The target is a bacterial SnoaL-like domain-containing protein.

Target sequence: MSESIILQLLLDERAIYRQLCRFAEAMDRREWHRLDDVLLEDAEADYGIGRRFGRAAIVTEMRSFLDGCGPTQHLLANVVIDVDGDAATSSAYVADMHVGLGDRAHLTFRTLGDYRDRWVRTPAGWRIAERIKHNRAHVGDMAVLGPGPQ

Starting minibinder sequence: MEEYEIEVNGLKIKFSYEDYIDSDGNKYTIFYVKATDEDGEEYEYLIVIDDNFELVSAFGVTDDPDNKEKFEIILKELKKFAKKKKEKQ

Co-folded model of the target and the binder:
Amino acid sequence: MSESIILQLLLDERAIYRQLCRFAEAMDRREWHRLDDVLLEDAEADYGIGRRFGRAAIVTEMRSFLDGCGPTQHLLANVVIDVDGDAATSSAYVADMHVGLGDRAHLTFRTLGDYRDRWVRTPAGWRIAERIKHNRAHVGDMAVLGPGPQ
Amino acid sequence: MEEYEIEVNGLKIKFSYEDYIDSDGNKYTIFYVKATDEDGEEYEYLIVIDDNFELVSAFGVTDDPDNKEKFEIILKELKKFAKKKKEKQ
Repeated sequence: MSESIILQLLLDERAIYRQLCRFAEAMDRREWHRLDDVLLEDAEADYGIGRRFGRAAIVTEMRSFLDGCGPTQHLLANVVIDVDGDAATSSAYVADMHVGLGDRAHLTFRTLGDYRDRWVRTPAGWRIAERIKHNRAHVGDMAVLGPGPQ
Repeated sequence: MEEYEIEVNGLKIKFSYEDYIDSDGNKYTIFYVKATDEDGEEYEYLIVIDDNFELVSAFGVTDDPDNKEKFEIILKELKKFAKKKKEKQ
């Protein structure tokens, strides 16, 4: 494998890694519009309860959990990225922390899970075409994910 | 919080709920669910449906086929509950 091919693969992996970080940050800041730069408009996802079709549906699902929370932090680790031309796959463990909002600020909730993503290269950069989330466990009080005070 | 109980095919389903309106005005119902089957196996879910009674999201669903089967049974019953609740409004 030539040095220029190896360099291109490393640059692609770095770009995908940065997109994973941007996704996590957008979720934790509730800056949902930023996912226009990370997910394809026609992206698909399955968070364990069946497939969702389109970026808008994916964002709706995430907002149903996160907009009612207090502070959250989605940390990614054990990231593996495999690039094959204009396509790629990745896997990453996610450890998240959710703290309740208002009267629930004393409650915490977190999950142990992973993301399995399929990527495509576009003229504007790498985008997620498909995200599969596997949830292995959770700890804490699910009431953290409730709507909180209006 | 008011707690409800339903039994279907030996599955005892205990739940409570909250109504939620997001910042864009979209309405959801969040169910907090604990269920026990005839063998004493316990299941815990959080289930969110929208104002059209469609599933939006859930936690507690795993890769275990029994867990997924119980989830689908519970979701069906919660949709019925939500529809009846709205009809009485």

All structures and binding effects described here were computed rather than measured, and they may be mistaken.

## Mutant 1: A58I and F59I

Combining A58I and F59I decreased predicted affinity relative to the starting design. On the binder's fifth strand, Ala58 had rested against target Ile49, and Phe59 against target Phe65, Phe109, Thr111 and Leu145. Adjacent branched side chains may have fitted this hydrophobic surface poorly, but the mutant could not be placed reliably.

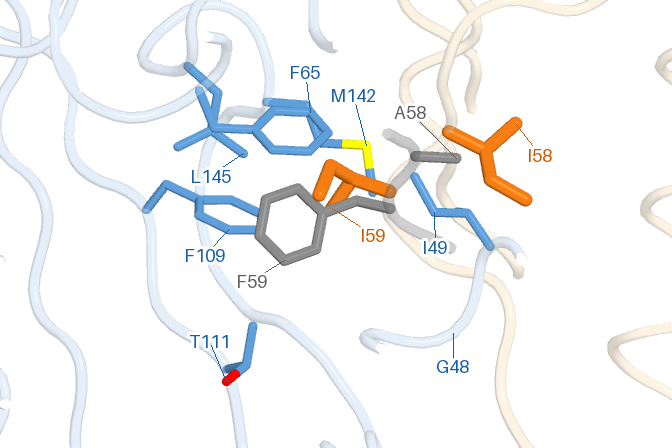
A58I and F59I near target Ile49, Phe65 and Phe109, with old side chains in gray, new ones in orange and target residues in blue. In every panel, a dashed line is a polar contact in that particular model; some don't hold up in repeat predictions, and the text doesn't count them.

## Mutant 2: Y20F

Y20F increased predicted affinity and became the current lead. Both rings packed on target Pro147 from the second strand, so this nonpolar contact may have been better off without a hydroxyl to desolvate. Binder Glu18 also gained a hydrogen bond to the backbone of target Gly148, although binder Ile30 left Pro147.

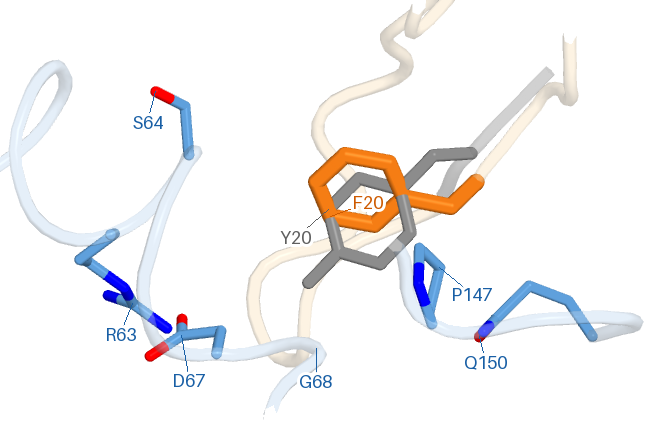
Y20F with target Ser64, Asp67, Gly68 and Pro147.

## Mutant 3: I21T and F59S

I21T with F59S was predicted to be harmful. Binder Ile21, on the second strand, had only grazed target Gln150, whereas Phe59 had covered target Phe65, Phe109 and Thr111. No dependable pose emerged. A small polar serine facing that hydrophobic patch was the likelier cause, though the mutations were not separated.

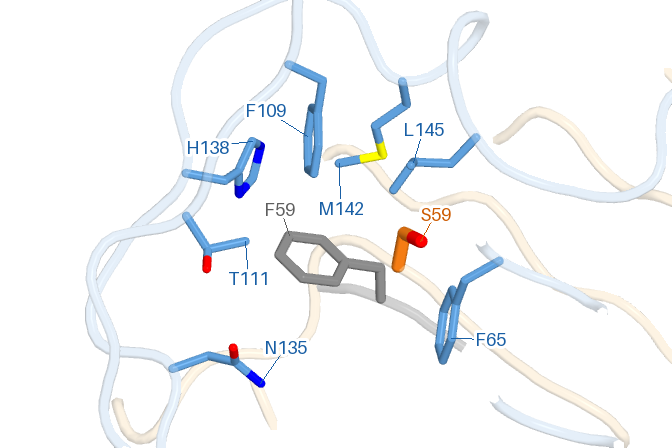
F59S with target Phe65, Phe109, Thr111 and Leu145.

## Mutant 4: Y32W and S57G

Predicted affinity rose with Y32W and S57G, and both were carried forward. On the third strand, Tyr32 had hydrogen-bonded to target Arg104 and packed on Met142 and Ala143. Trp32 instead bonded to the backbone of Met142 and lay against Met142, Pro147, Gly148 and Pro149. An indole offers both a broad face and a hydrogen-bond donor, which plausibly suited this loop.

On the fifth strand, Gly57 gave up serine's hydrogen bond to target Ser64 and most of its packing on Glu61 and Phe65. Binder Asp22 meanwhile gained a salt bridge to target Arg63. Neither mutation could be credited alone.

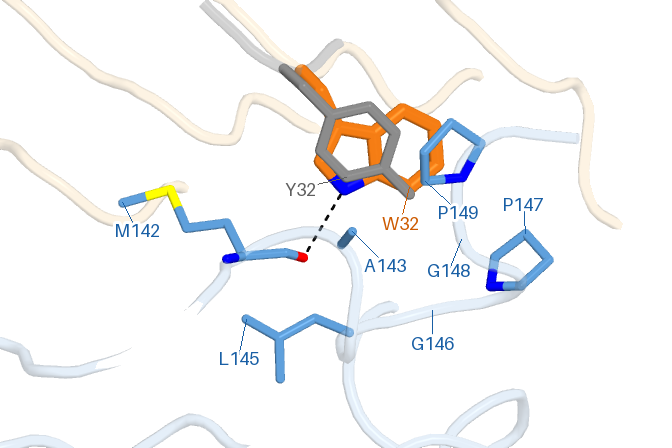
Y32W with target Met142, Ala143 and Pro147 through Pro149.

## Mutant 5: D22R and V61W

D22R with V61W sharply decreased predicted affinity. Arg22, on the second strand, lost aspartate's salt bridge and put a positive charge near target Arg63. In a binder loop, Val61 had packed on target Ile49, but Trp61 merely brushed the target from Asn135 to His138. The whole binder shifted, perhaps through repulsion, added bulk or both.

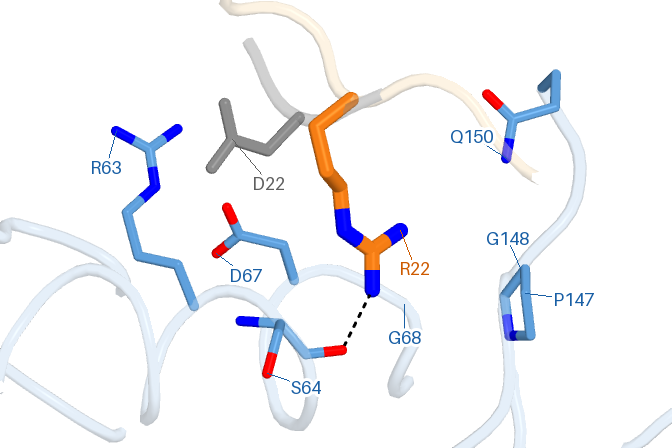
D22R with target Arg63, Ser64 and Asp67.

## Mutant 6: D22Y

On its own, D22Y was predicted to be very harmful. It removed the salt bridge to target Arg63 and the contact with Asp67, and the binding mode became uncertain. The lost charge pairing may have mattered here, or the rigid ring may have been too large for the site.

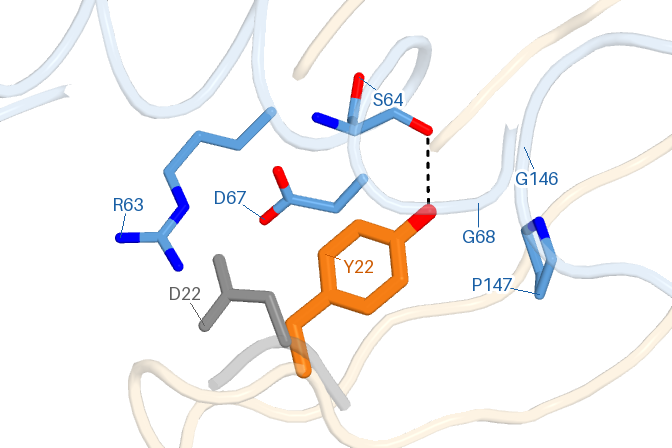
D22Y with target Arg63, Ser64 and Asp67.

## Mutant 7: S23Q and V56K

S23Q and V56K together caused a large drop in predicted affinity. The binder's loop residue Ser23 had hydrogen-bonded to target Arg63, and Val56 on the fifth strand had packed on target Thr60 and Glu61. Longer, flexible side chains may not have reproduced these close contacts, but there was no trustworthy pose to check.

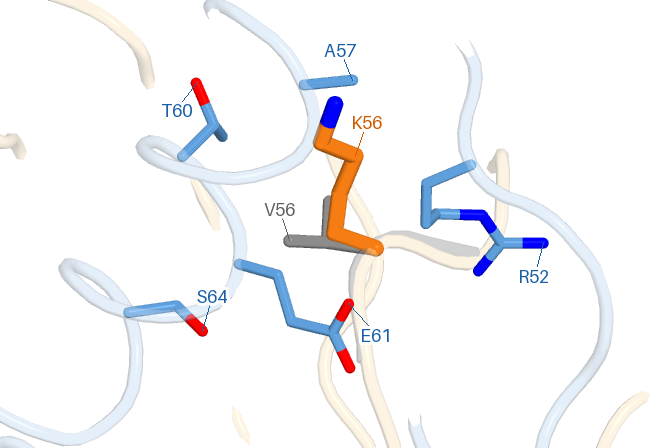
V56K laid onto the current lead's pose, with target Arg52, Thr60 and Glu61.

## Mutant 8: F20Y and W32Y

Restoring both tyrosines with F20Y and W32Y lowered predicted affinity steeply. Tyr20 kept target Pro147 but lost Asp67 and Gly68. Tyr32 returned to target Met142 and Ala143, giving up the backbone hydrogen bond and the reach to Pro147 through Pro149. Gly57 was still present, so glycine evidently could not sustain the gains without the preferred aromatic pair.

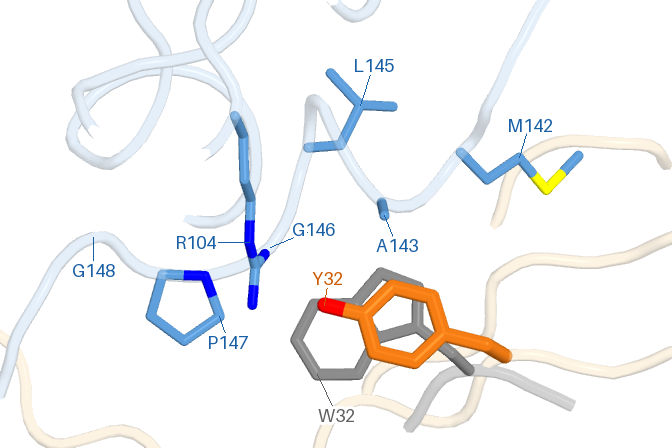
W32Y with target Arg104, Met142, Ala143 and Pro147.

## Mutant 9: L46A

L46A was predicted to be helpful and gave the new lead. Leu46, on the fourth strand, had packed on target Phe65, Met142 and Leu145, while alanine kept only Met142. Its binder neighbours gained, however: Ile30 reached target Phe65, Trp32 reached Ala143, and Phe20 moved from Asp67 and Gly68 to Ser64. Trimming the side chain probably let the surrounding sheet settle more closely.

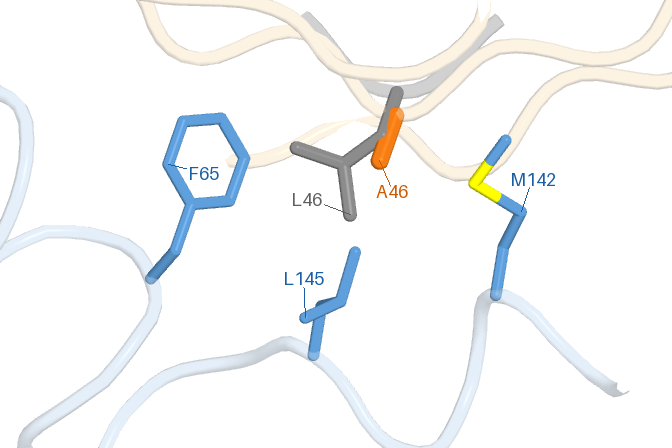
L46A with target Phe65, Met142 and Leu145.

## Mutant 10: A58S and K68R

Predicted affinity fell a long way with A58S and K68R. Like alanine, Ser58 only skimmed target Ile49, Glu61 and Phe65. In the binder's helix, Arg68 kept lysine's hydrogen bond to the backbone of target Gly48. Elsewhere, binder Phe59 lost target Met142, and binder Asp63 lost its bond to target His134. Burying a hydroxyl may have been costly, but the contacts did little to explain so large a fall.

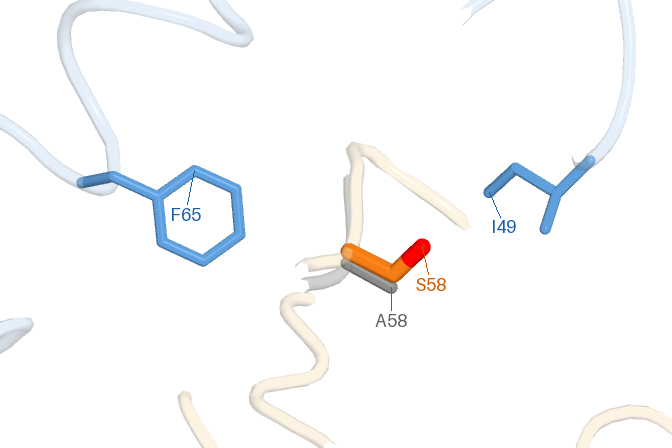
A58S with target Ile49 and Phe65.

## Mutant 11: S23H and Y45R

The pair S23H and Y45R was predicted to do serious harm. Binder Tyr45, on the fourth strand, had hardly met target Met142, while Ser23 had supplied the hydrogen bond to target Arg63. Once again, enlarging Ser23 coincided with an unresolved pose. That suggested a need for a small polar residue, although Arg45 could also have disturbed the binder's fold.

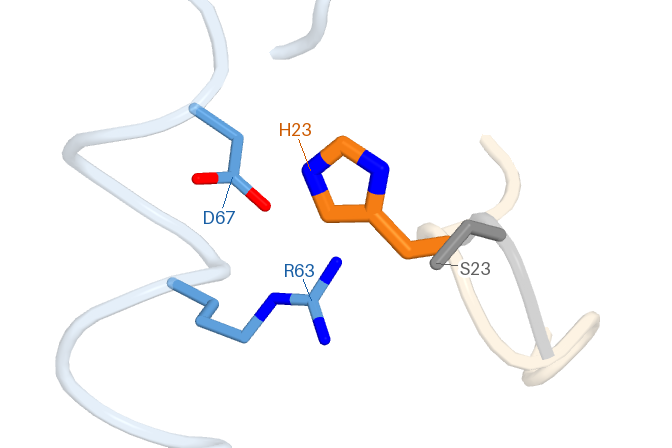
S23H laid onto the current lead's pose, with target Arg63 and Asp67.

## Mutant 12: F20Y and F59I

F20Y with F59I reduced predicted affinity. Tyr20 stayed on target Pro147 and traded packing on Ser64 for a hydrogen bond to its backbone. Ile59 retained target Phe65, Phe109, Met142 and Leu145 but lost Thr111. The result agreed with the earlier preference for Phe20, suggesting that the new bond did not repay desolvation, though Ile59 may have shared the blame.

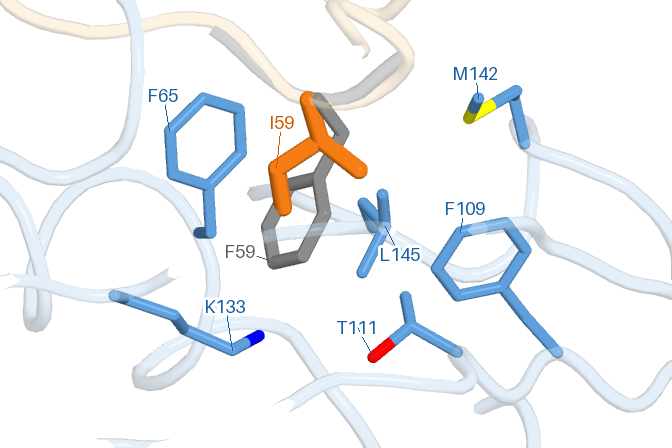
F59I with target Phe65, Phe109, Thr111, Met142 and Leu145.

## Mutant 13: E44P

E44P greatly decreased predicted affinity. On the fourth strand, Glu44 had hydrogen-bonded to target His138 and packed on Met142. Proline only rested against His138, and binder Asp63 also lost its bond to target His134. Lacking both a carboxylate and a backbone NH, proline probably removed a polar anchor and strained the strand as well.

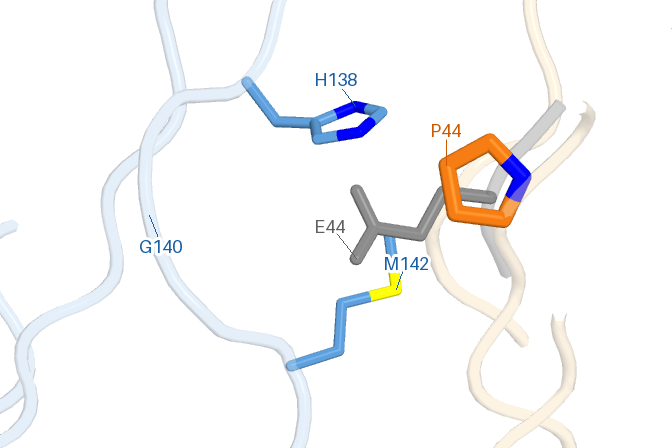
E44P with target His138, Gly140 and Met142.

## Mutant 14: D22L and F59V

D22L with F59V raised predicted affinity, and this mutant became the current lead. By this stage binder Asp22 had no persistent target contact, so there was no salt bridge to sacrifice. Leu22 packed on target Arg63 and Ser64, perhaps fitting where the charged arginine and bulky tyrosine had not.

Val59 held target Phe65, Phe109, Met142 and Leu145 and lost Thr111, just as Ile59 had. The new leucine packing was therefore an attractive explanation, but no mutant isolated it.

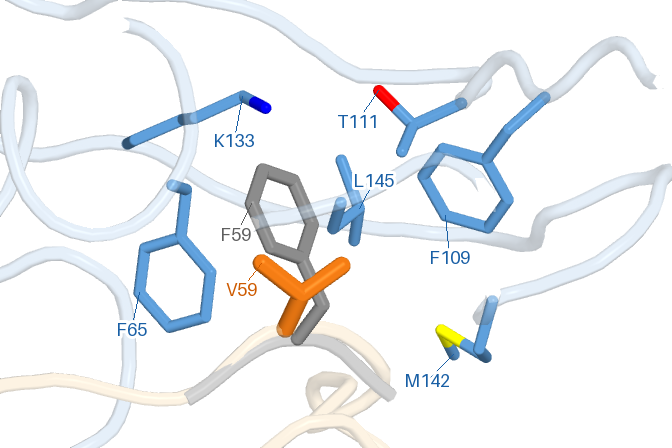
F59V with target Phe65, Phe109, Thr111, Met142 and Leu145.

## Mutant 15: Y28M and E87A

Y28M and E87A were predicted to be harmless but brought no gain, and were not kept. On the third strand, Met28 loosened tyrosine's contact with target Thr60, while binder Leu22 lost target Ser64. Position 87, in the binder's helix, stayed clear of the target either way. These peripheral changes apparently mattered little.

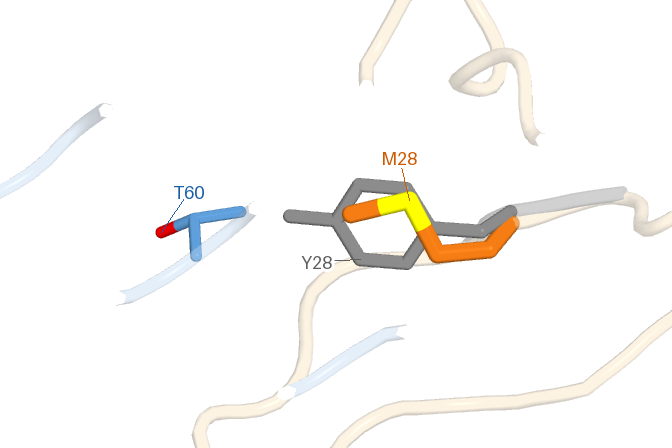
Y28M with target Thr60.

## Mutant 16: I30V and V48L

A large decrease in predicted affinity followed I30V and V48L. On the third strand, Ile30 had spanned target Phe65 and Pro147, but the shorter valine scarcely reached Pro147 and lost Phe65. On the fourth strand, Leu48 met target Ser64 and Phe65 as valine had. Binder Phe20 lost Ser64 and Leu22 lost Arg63, suggesting that moving bulk between the strands spoiled a close fit.

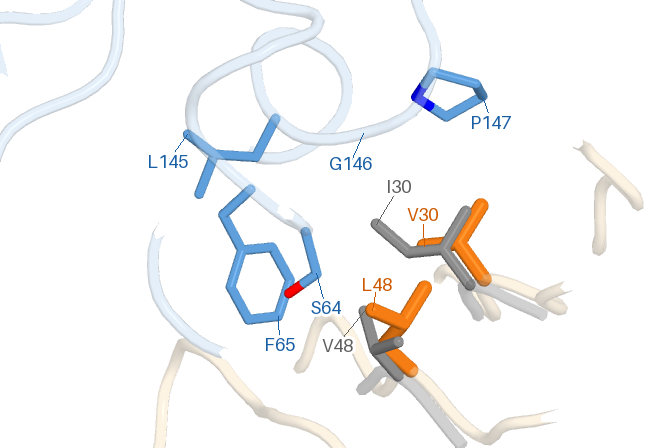
I30V and V48L with target Ser64, Phe65 and Pro147.

## Mutant 17: A46L

The reversion A46L was predicted to be strongly harmful. Leucine restored packing on target Phe65, Met142 and Leu145, which alanine only lightly touched. In exchange, binder Ile30 lost Phe65, and Trp32 lost both its packing and its backbone hydrogen bond at Met142. This supported the inference that bulk at position 46 displaced more valuable contacts.

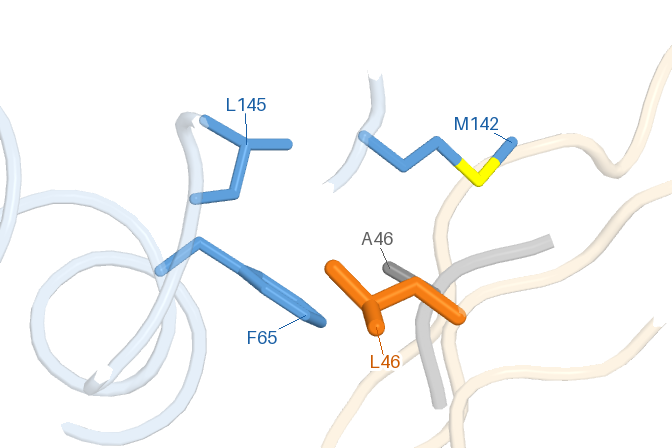
A46L with target Phe65, Met142 and Leu145.

## Mutant 18: K68Y

K68Y left predicted affinity essentially unchanged and was not adopted. Tyrosine gave up lysine's hydrogen bond to the backbone of target Gly48 and only grazed Gly48 and Ile49. Binder Asp63 also lost its bond to target His134. Both bonds thus seemed dispensable, making their geometry an unlikely explanation for mutant 10.

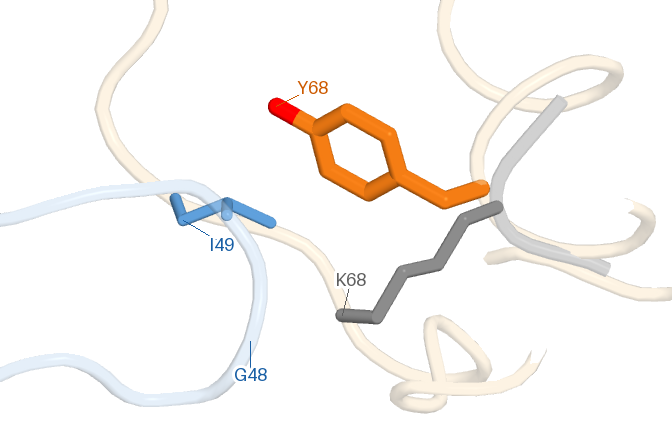
K68Y with target Gly48 and Ile49.

## The resulting design

The best design was mutant 14, carrying Y20F, D22L, Y32W, L46A, S57G and F59V. Its interface was modelled with confidence, and its predicted affinity was far above that of the start.

Final sequence: MEEYEIEVNGLKIKFSYEDFILSDGNKYTIFWVKATDEDGEEYEYAIVIDDNFELVGAVGVTDDPDNKEKFEIILKELKKFAKKKKEKQ

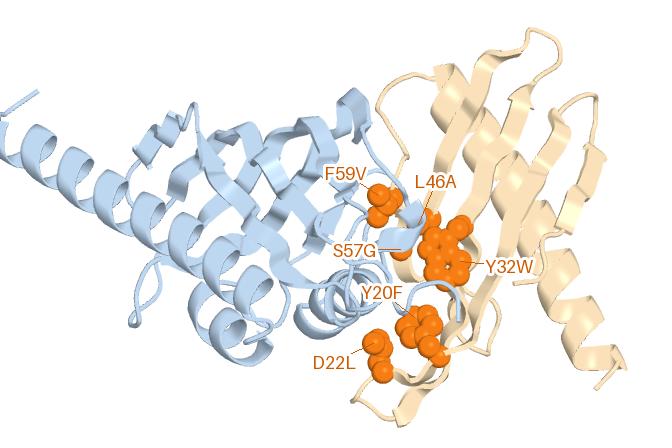
The final complex, with the target in pale blue, the binder in pale orange and side chains that differ from the start as orange spheres.

## What the target wants

The predictions favored a closely fitted, largely hydrophobic sheet covering target Phe65 and the loop from Met142 to Pro149. The preferred designs placed phenylalanine at binder position 20 against target Pro147, isoleucine at 30 across Phe65 and Pro147, and tryptophan at 32 to pack on the loop and bond to its backbone. Position 46 needed to be small, apparently to let those neighbours seat. Valine at 48 and a nonpolar residue at 59 completed the core, with glycine at 57 and alanine at 58 alongside.

Around that core, the predictions favored binder Leu22 and Ser23 at target Arg63, and binder Glu44 at target His138. Binder Leu55, Val61 and Phe71 covered target Ile49, though their separate contributions were not tested. Positions 28, 68 and 87 showed some tolerance.

The clearest changes to avoid were tyrosine at 20 or 22, proline at 44 and leucine at 46. Evidence from paired mutations also argued against arginine at 22, serine at 59, and larger residues at 23, 48, 56, 58 or 61. An added contact was not expected to help when it cost the neighbouring residues theirs.